Researcher: The surface this binder covers mixes a short helix, strands and loops, with several charged side chains among hydrophobic and aromatic ones. It belongs to signal peptidase I from Actinomycetota, and the design is a helical minibinder of 93 residues.

The target sequence is: MNNQSKHFGNANKEGLDHRGWIVGHFMEQDDVRHSNEVEIKWGAHPAGDKRASWVDEEYRTTVLLLIQGKFHINLDSESYVLENEGDYVMWGQGVSHSWRAELDSTVITVRWPSIS

The starting binder is: NDWSEFFKKLSSKFLSELEKVYDKAKNKVLIAKKKGKKISDKELDKLENAVDKILARFVKEYGSQLSEKQKFFIFNMADEYIDLIEELVRKSR

Structure prediction before any mutation:
Amino acid sequence: MNNQSKHFGNANKEGLDHRGWIVGHFMEQDDVRHSNEVEIKWGAHPAGDKRASWVDEEYRTTVLLLIQGKFHINLDSESYVLENEGDYVMWGQGVSHSWRAELDSTVITVRWPSIS
Amino acid sequence: NDWSEFFKKLSSKFLSELEKVYDKAKNKVLIAKKKGKKISDKELDKLENAVDKILARFVKEYGSQLSEKQKFFIFNMADEYIDLIEELVRKSR
């Protein structure tokens, strides 16, 4: 059995593997990073990066947390600016969202469930 | 710089290819709806894999010419289209 019970890595260096995702259903079944319960993304966003369009029927619950930078998030009719380390937002099913990076920004996204 | 003419042309070409996959997904949903059928998980996987294949090809061909920031910009664009395709298929079910 290929027991990958531990993993050490760097999300910036591993970026190509899963577009910044480091935990989720898309990992090999025997990889400790595999999960159907949660997916986690290291989001490295250059200044000017933005979502092309709103997502308006998200079925997952999402937490987005700022590591550094200045990141704008719109949830329905509300707008939030994440600009202090540790600033975060959370939204559930049915909340439309969009975002943009004002400065080079790093955010962690945690959302669930993680299903194919 | 991160927004060189080279990268602007590259990202535009990349976006165009992603939009073709999204257009294909829209057409598949339309055809399935006319037949009273739903897009299978296998068909969704194929659409998402098409995005991944486009990304992999661009990184293979141009990756040595791209900064880390430029690579992440392209990763994020692909990830966005994966989300858009998933949303489109899920809404059709």

Modeller: All structures and outcomes here are computed rather than measured, and reflect how a structure prediction rates each variant's interface. Each step starts from the best design so far, and its changes carry forward only if it ranks higher. Changed residues are always the binder's, and the partners they touch are the target's.

Researcher: The binder's F75, on helix 3, lies against the target's G15, L16 and R19. What does F75I do?

Modeller: It ranks higher and is kept. I75 holds L16 and R19 but leaves G15, and binder N76 loses a hydrogen bond to K41. A smaller hydrophobic group may fit better, though the contacts don't explain the gain.

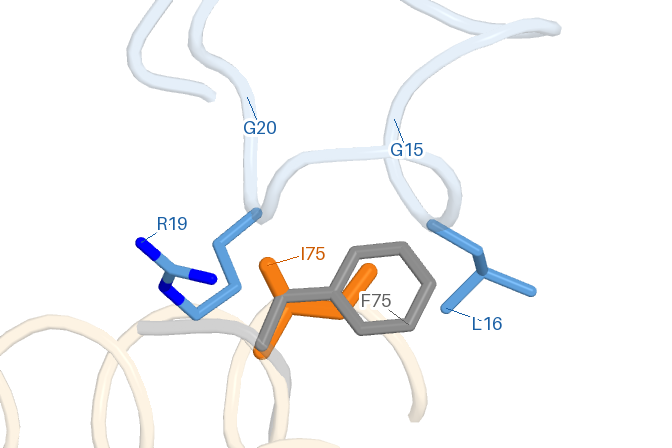
F75I beside target G15, L16 and R19, with the old side chain gray, the new one orange and target residues blue. Each close-up shows one of several predicted models, with close polar atoms joined by dashes; some don't hold up in repeat predictions, and the text doesn't count them.

Researcher: D41 grazes S116, while E87 hydrogen-bonds to the backbone of D56, near its negative charge. What about D41N with E87L?

Modeller: The pair is computed to be favorable, so both stay. N41 still grazes S116, L87 rests against E58 and Y59, and binder D83 gains a salt bridge to R60. Trading charge repulsion for packing plausibly helps, but neither change is isolated.

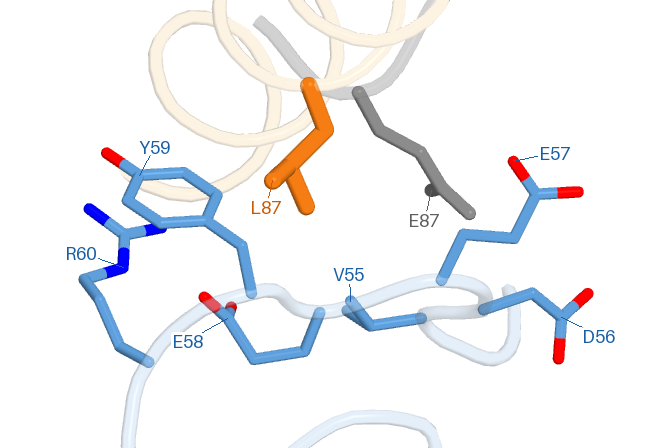
E87L beside target D56, E58 and Y59.

Researcher: D52 forms a salt bridge with R19, and L87 lies on E58 and Y59. How do D52N and L87M fare?

Modeller: They rank lower. N52 has only a hydrogen bond to R19, M87 touches V55 and Y59, and binder D83 loses its bridge to R60. Weaker charge pairing is a possible cause.

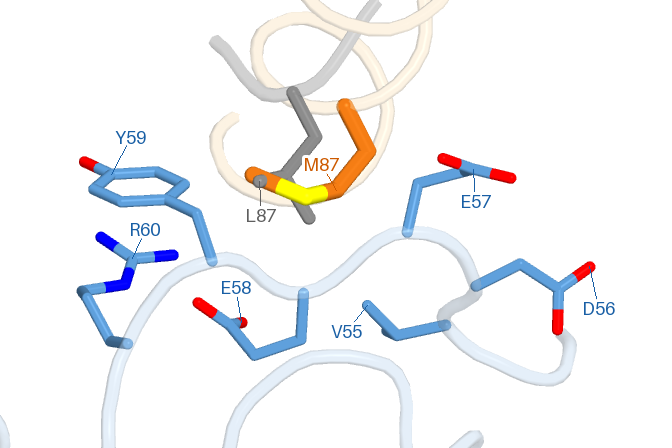
L87M beside target V55, E58 and Y59.

Researcher: F73 sits against P46 and D49, and R90 contacts Y59, I115 and S116. What follows from F73R and R90H?

Modeller: This step ranks higher, and both carry forward. R73 bridges to D49 and hydrogen-bonds to the A47 backbone, while H90 touches Y59 and bonds to S116. Binder helix 2 also gains contacts with I115 and H25. Arginine may suit the acidic loop, though the credit can't be divided.

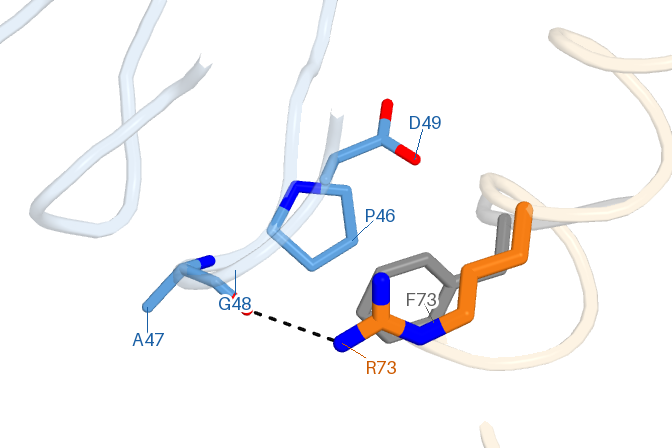
F73R beside target P46, A47 and D49.

Researcher: L15 has no stable partner, and E86 pairs with R60 and R111, close to acidic E39. And with L15E and E86D?

Modeller: The ranking is about level. E15 makes no lasting contact either, and the shorter D86 keeps R60, loses R111 and hydrogen-bonds to Y59. Gains and losses may cancel.

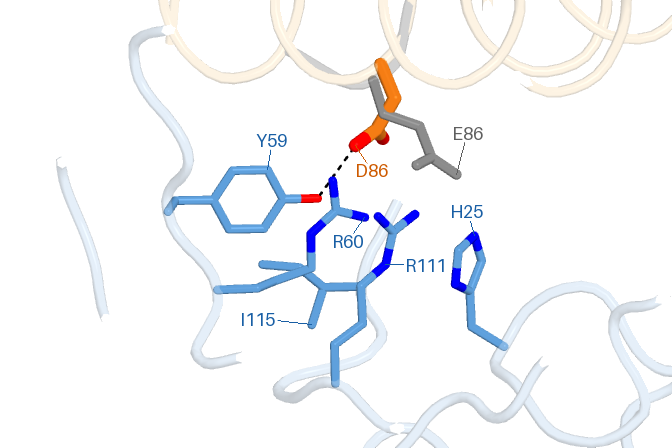
E86D beside target Y59, R60 and R111.

Researcher: I82 leans on R19. What does I82A do alone?

Modeller: It makes little difference, so I82 stays. A82 still reaches R19, and binder A78 joins it, suggesting the bulk is dispensable.

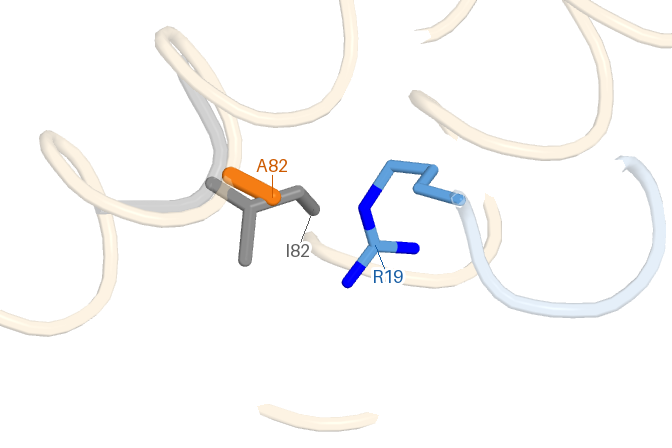
I82A beside target R19.

Researcher: D79 bridges to R19 and K41 and hydrogen-bonds to W21, while D83 pairs with R51 and R111. What about D79Q and D83E?

Modeller: Together they are computed to be unfavorable. E83 keeps both bridges, whereas Q79 hydrogen-bonds to R19 and W21 but forms no salt bridge. Removing the charge between two basic residues is the likelier cost.

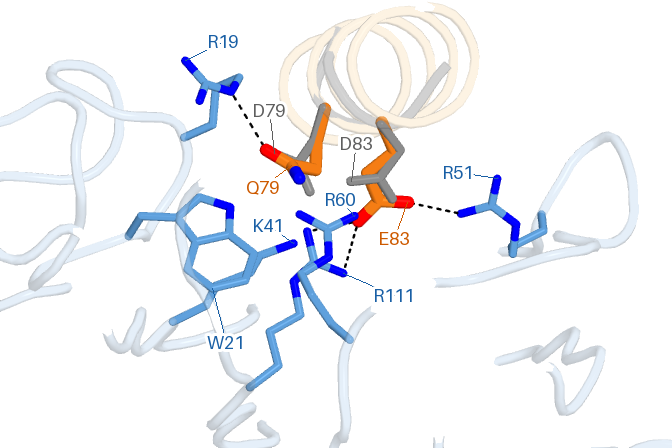
D79Q and D83E among target R19, W21, K41, R51 and R111.

Researcher: D52 pairs with R19, and R93 hydrogen-bonds to S116. How do D52H and R93E compare?

Modeller: The design ranks lower. H52 only brushes L16, D17 and R19, and E93 has no steady partner. Both steps that remove the acid at 52 fall behind, hinting that its bridge matters, though each includes another change.

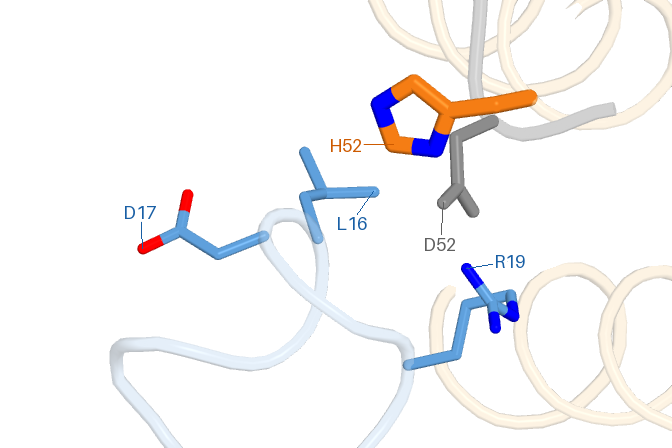
D52H beside target L16, D17 and R19.

Researcher: E48 hydrogen-bonds to H25, E80 binds R51 and the backbone of A52 and S53, and L87 covers E58 and Y59. What happens with E48D, E80K and L87F?

Modeller: That ranks far lower, and the binder shifts on the target. D48 loses H25, K80 pairs with D49, and F87 lies against S53. Disturbing several anchors at once may be what moves it.

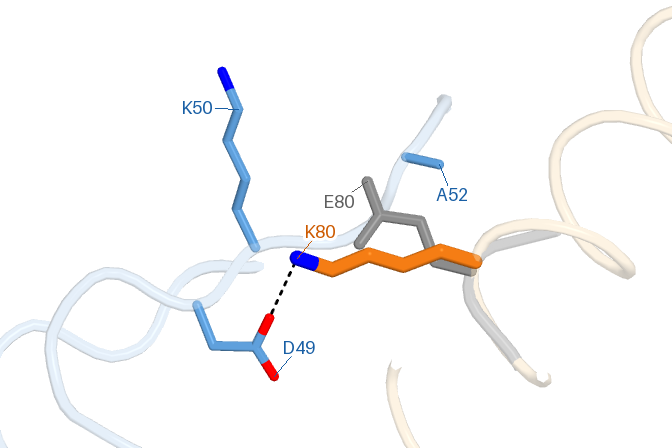
E80K beside target D49, K50 and A52, with the old binder overlaid on the new pose.

Researcher: L55 now only skims R19. What about L55Y?

Modeller: It is computed to be unfavorable. Y55 hardly reaches L16, and binder V59 loses its packing there. The larger ring probably disturbs this small hydrophobic patch.

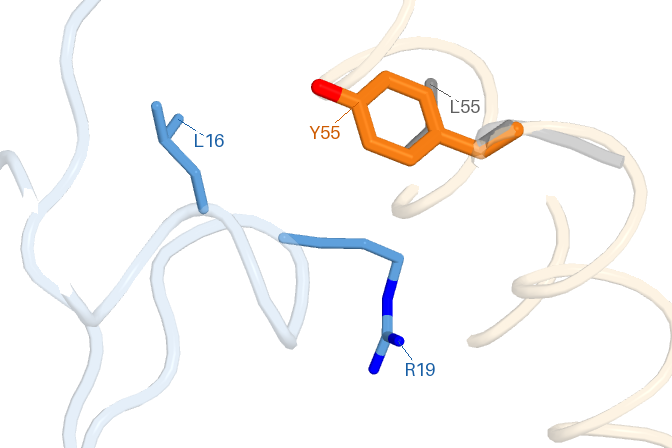
L55Y beside target L16 and R19.

Researcher: And E48Y, where the glutamate hydrogen-bonds to H25?

Modeller: It ranks lower. Y48 rests against H25 without that bond, and binder L44 loses I115. Ring packing seems a poor substitute for the polar contact.

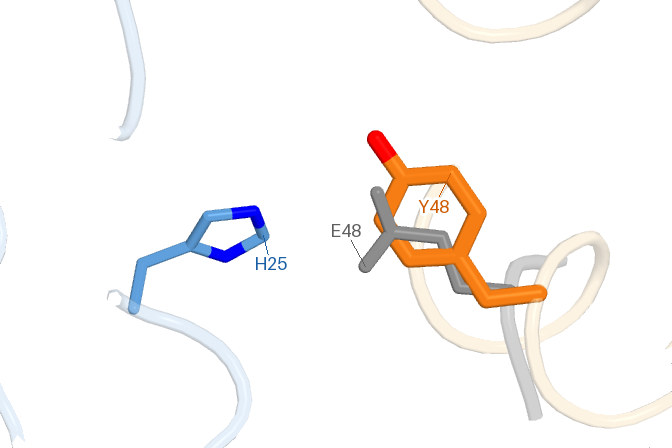
E48Y beside target H25.

Researcher: E80 holds R51, A52 and S53, and I82 touches R19. What do E80R and I82N give?

Modeller: Roughly the same rank. R80 merely grazes D49, K50, R51 and W99, while N82 stays on R19. New packing by binder L55, A78 and D83 may compensate. So a positive charge at 80 need not by itself explain the drop in the E80K step.

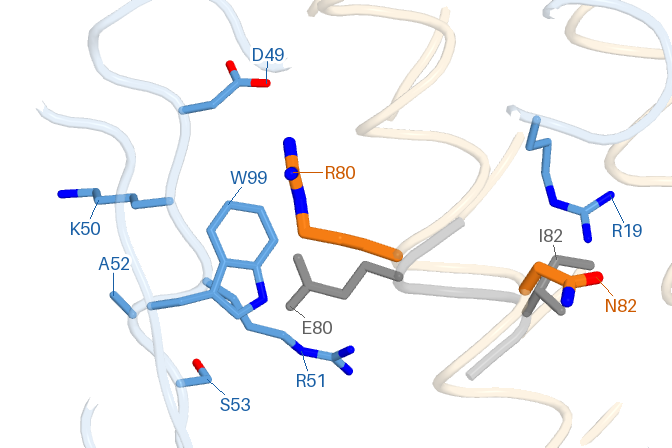
E80R and I82N among target R19, D49, R51 and W99.

Researcher: N41 lies against I115, and D83 bridges to R51 and R111. How about N41L with D83G?

Modeller: The result is essentially neutral. L41 keeps I115, while G83 has no stable contact. The contacts don't explain why losing those bridges is tolerated.

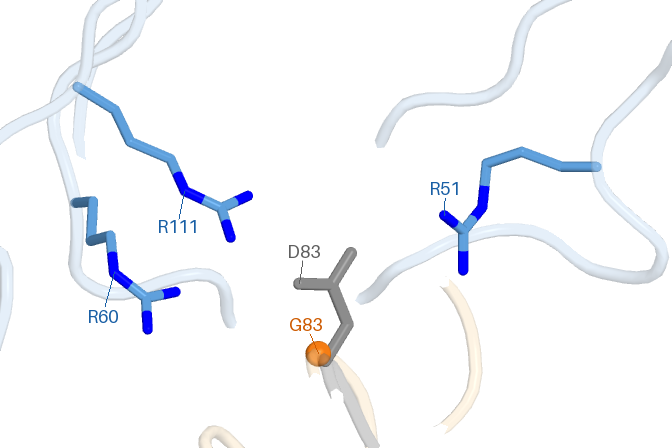
D83G beside target R51, R60 and R111.

Researcher: L55 skims R19, N76 hydrogen-bonds to H45, D49 and the A44 backbone, and E80 holds R51 through S53. What of L55Y, N76A and E80D?

Modeller: They are computed to be strongly unfavorable. A76 loses the hydrogen bonds, D80 keeps R51 but not the backbone, and Y55 grazes L16. L55Y alone costs less, so the other changes probably add to the damage, plausibly through the lost bonds.

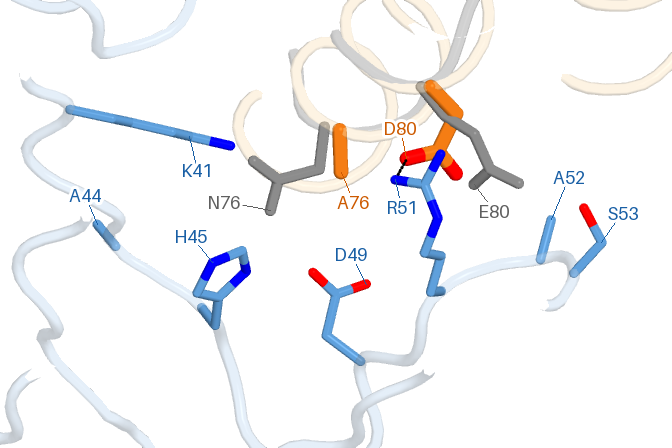
E80D and N76A among target A44, H45, D49 and R51.

Researcher: With N76 bonded to A44, H45 and D49, and R93 to S116, what do N76H and R93Y do?

Modeller: The variant ranks lower. H76 keeps the A44 bond but loses those to H45 and D49, and Y93 only brushes S116. Asparagine's compact amide may fit this polar site better, though R93Y could contribute.

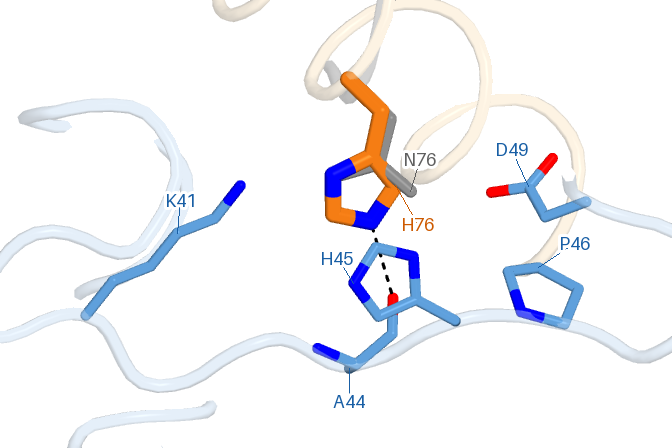
N76H beside target A44, H45 and D49.

Researcher: Neither V29 nor E68 steadily touches the target. What about V29I and E68Q?

Modeller: The rank hardly moves. Neither new residue engages the target, which is probably why.

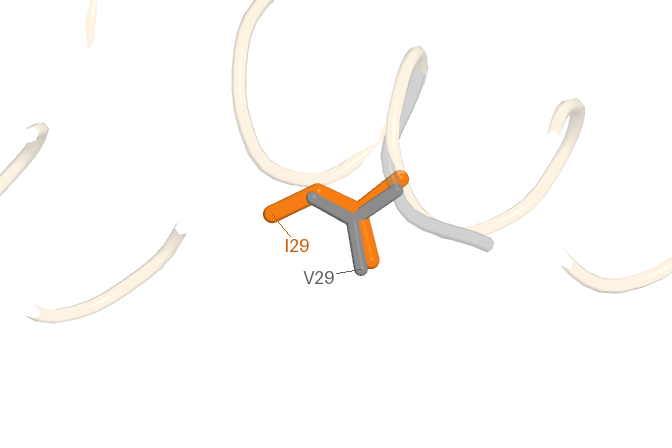
V29I, with no target residue near enough to draw.

Researcher: K69 touches P46 and bridges to D104, F72 lies on A44 and P46, and I82 on R19. What comes of K69S, F72L and I82A?

Modeller: The combination ranks higher, and all three are kept. The smaller residues retain that packing, the D104 bridge goes, and binder L55 gains L16. Since I82A alone is neutral, trimming 69 or 72 may help the helix settle, though that is unproven.

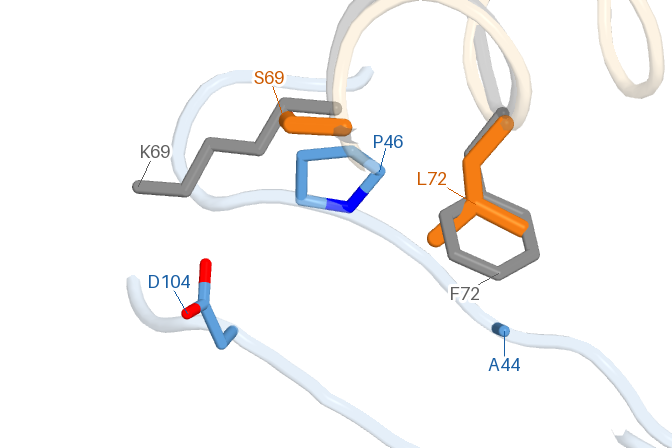
F72L and K69S beside target A44, P46 and D104.

Researcher: L72 rests on A44 and P46, D79 engages R19, W21 and K41, and E80 holds R51 through S53. What about L72Y, D79E and E80V?

Modeller: This is computed to be unfavorable. Y72 adds a hydrogen bond to N12, E79 trades K41 for R111, and V80 keeps only packing against R51. The longer acid may sit less well, but any of the three could be responsible.

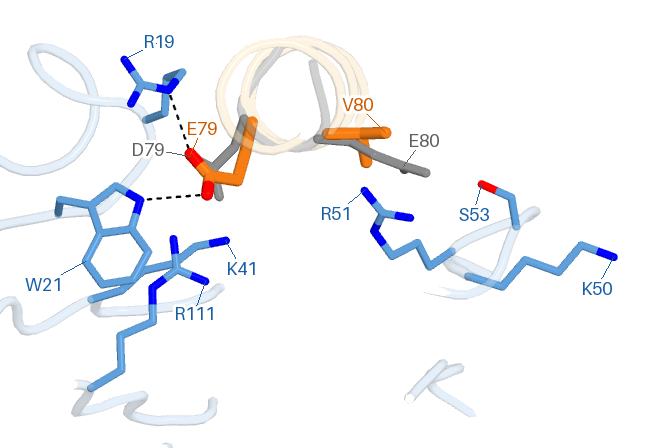
D79E and E80V among target R19, W21, K41, R51 and R111.

Researcher: Which design is best overall?

Modeller: The one carrying D41N, K69S, F72L, F73R, F75I, I82A, E87L and R90H. It ranks far higher than the start, and its interface is predicted with confidence.

Its sequence is: NDWSEFFKKLSSKFLSELEKVYDKAKNKVLIAKKKGKKISNKELDKLENAVDKILARFVKEYGSQLSESQKLRIINMADEYADLIELLVHKSR

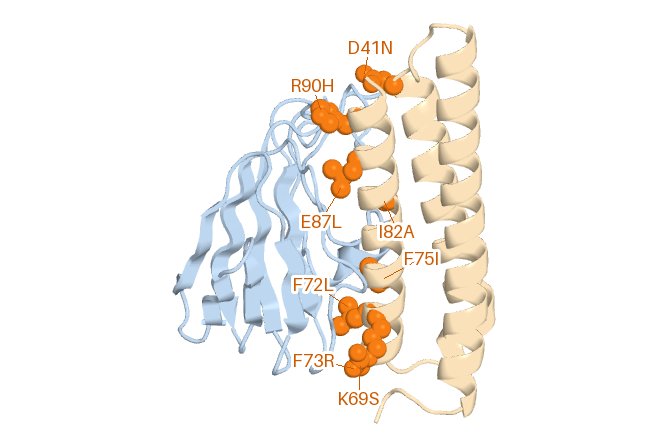
The whole final complex, with the target pale blue, the binder pale orange and side chains that differ from the start as orange spheres.

Researcher: What does this target want from a binder?

Modeller: The predictions favor an interface carried by helix 3, with helix 2 in support. At its center, binder acids D52 and D79 meet the target's R19, D79 also meets K41 and W21, and the amide of N76 bonds to A44, H45 and D49. Binder E48 supplies a polar partner for H25.

Around these, they favor moderately sized aliphatic side chains on the binder: I75, L55 and V59 against L16, L72 against A44 and P46, and L87 against E58 and Y59. At the edges, a small S69 and a basic R73 sit by the P46 loop, and H90 and R93 bond to S116. Many of these preferences come from combined changes, so they are tentative.

The predictions argue against tyrosine at binder positions 48 and 55 and, less directly, against neutralizing 52 or 79, replacing N76 or R93, or putting an acid at 87 beside the target's D56. Binder position 82 is permissive, and 80 and 83 can each lose their salt bridges in a variant that holds its rank, so a modelled contact is not necessarily a required one.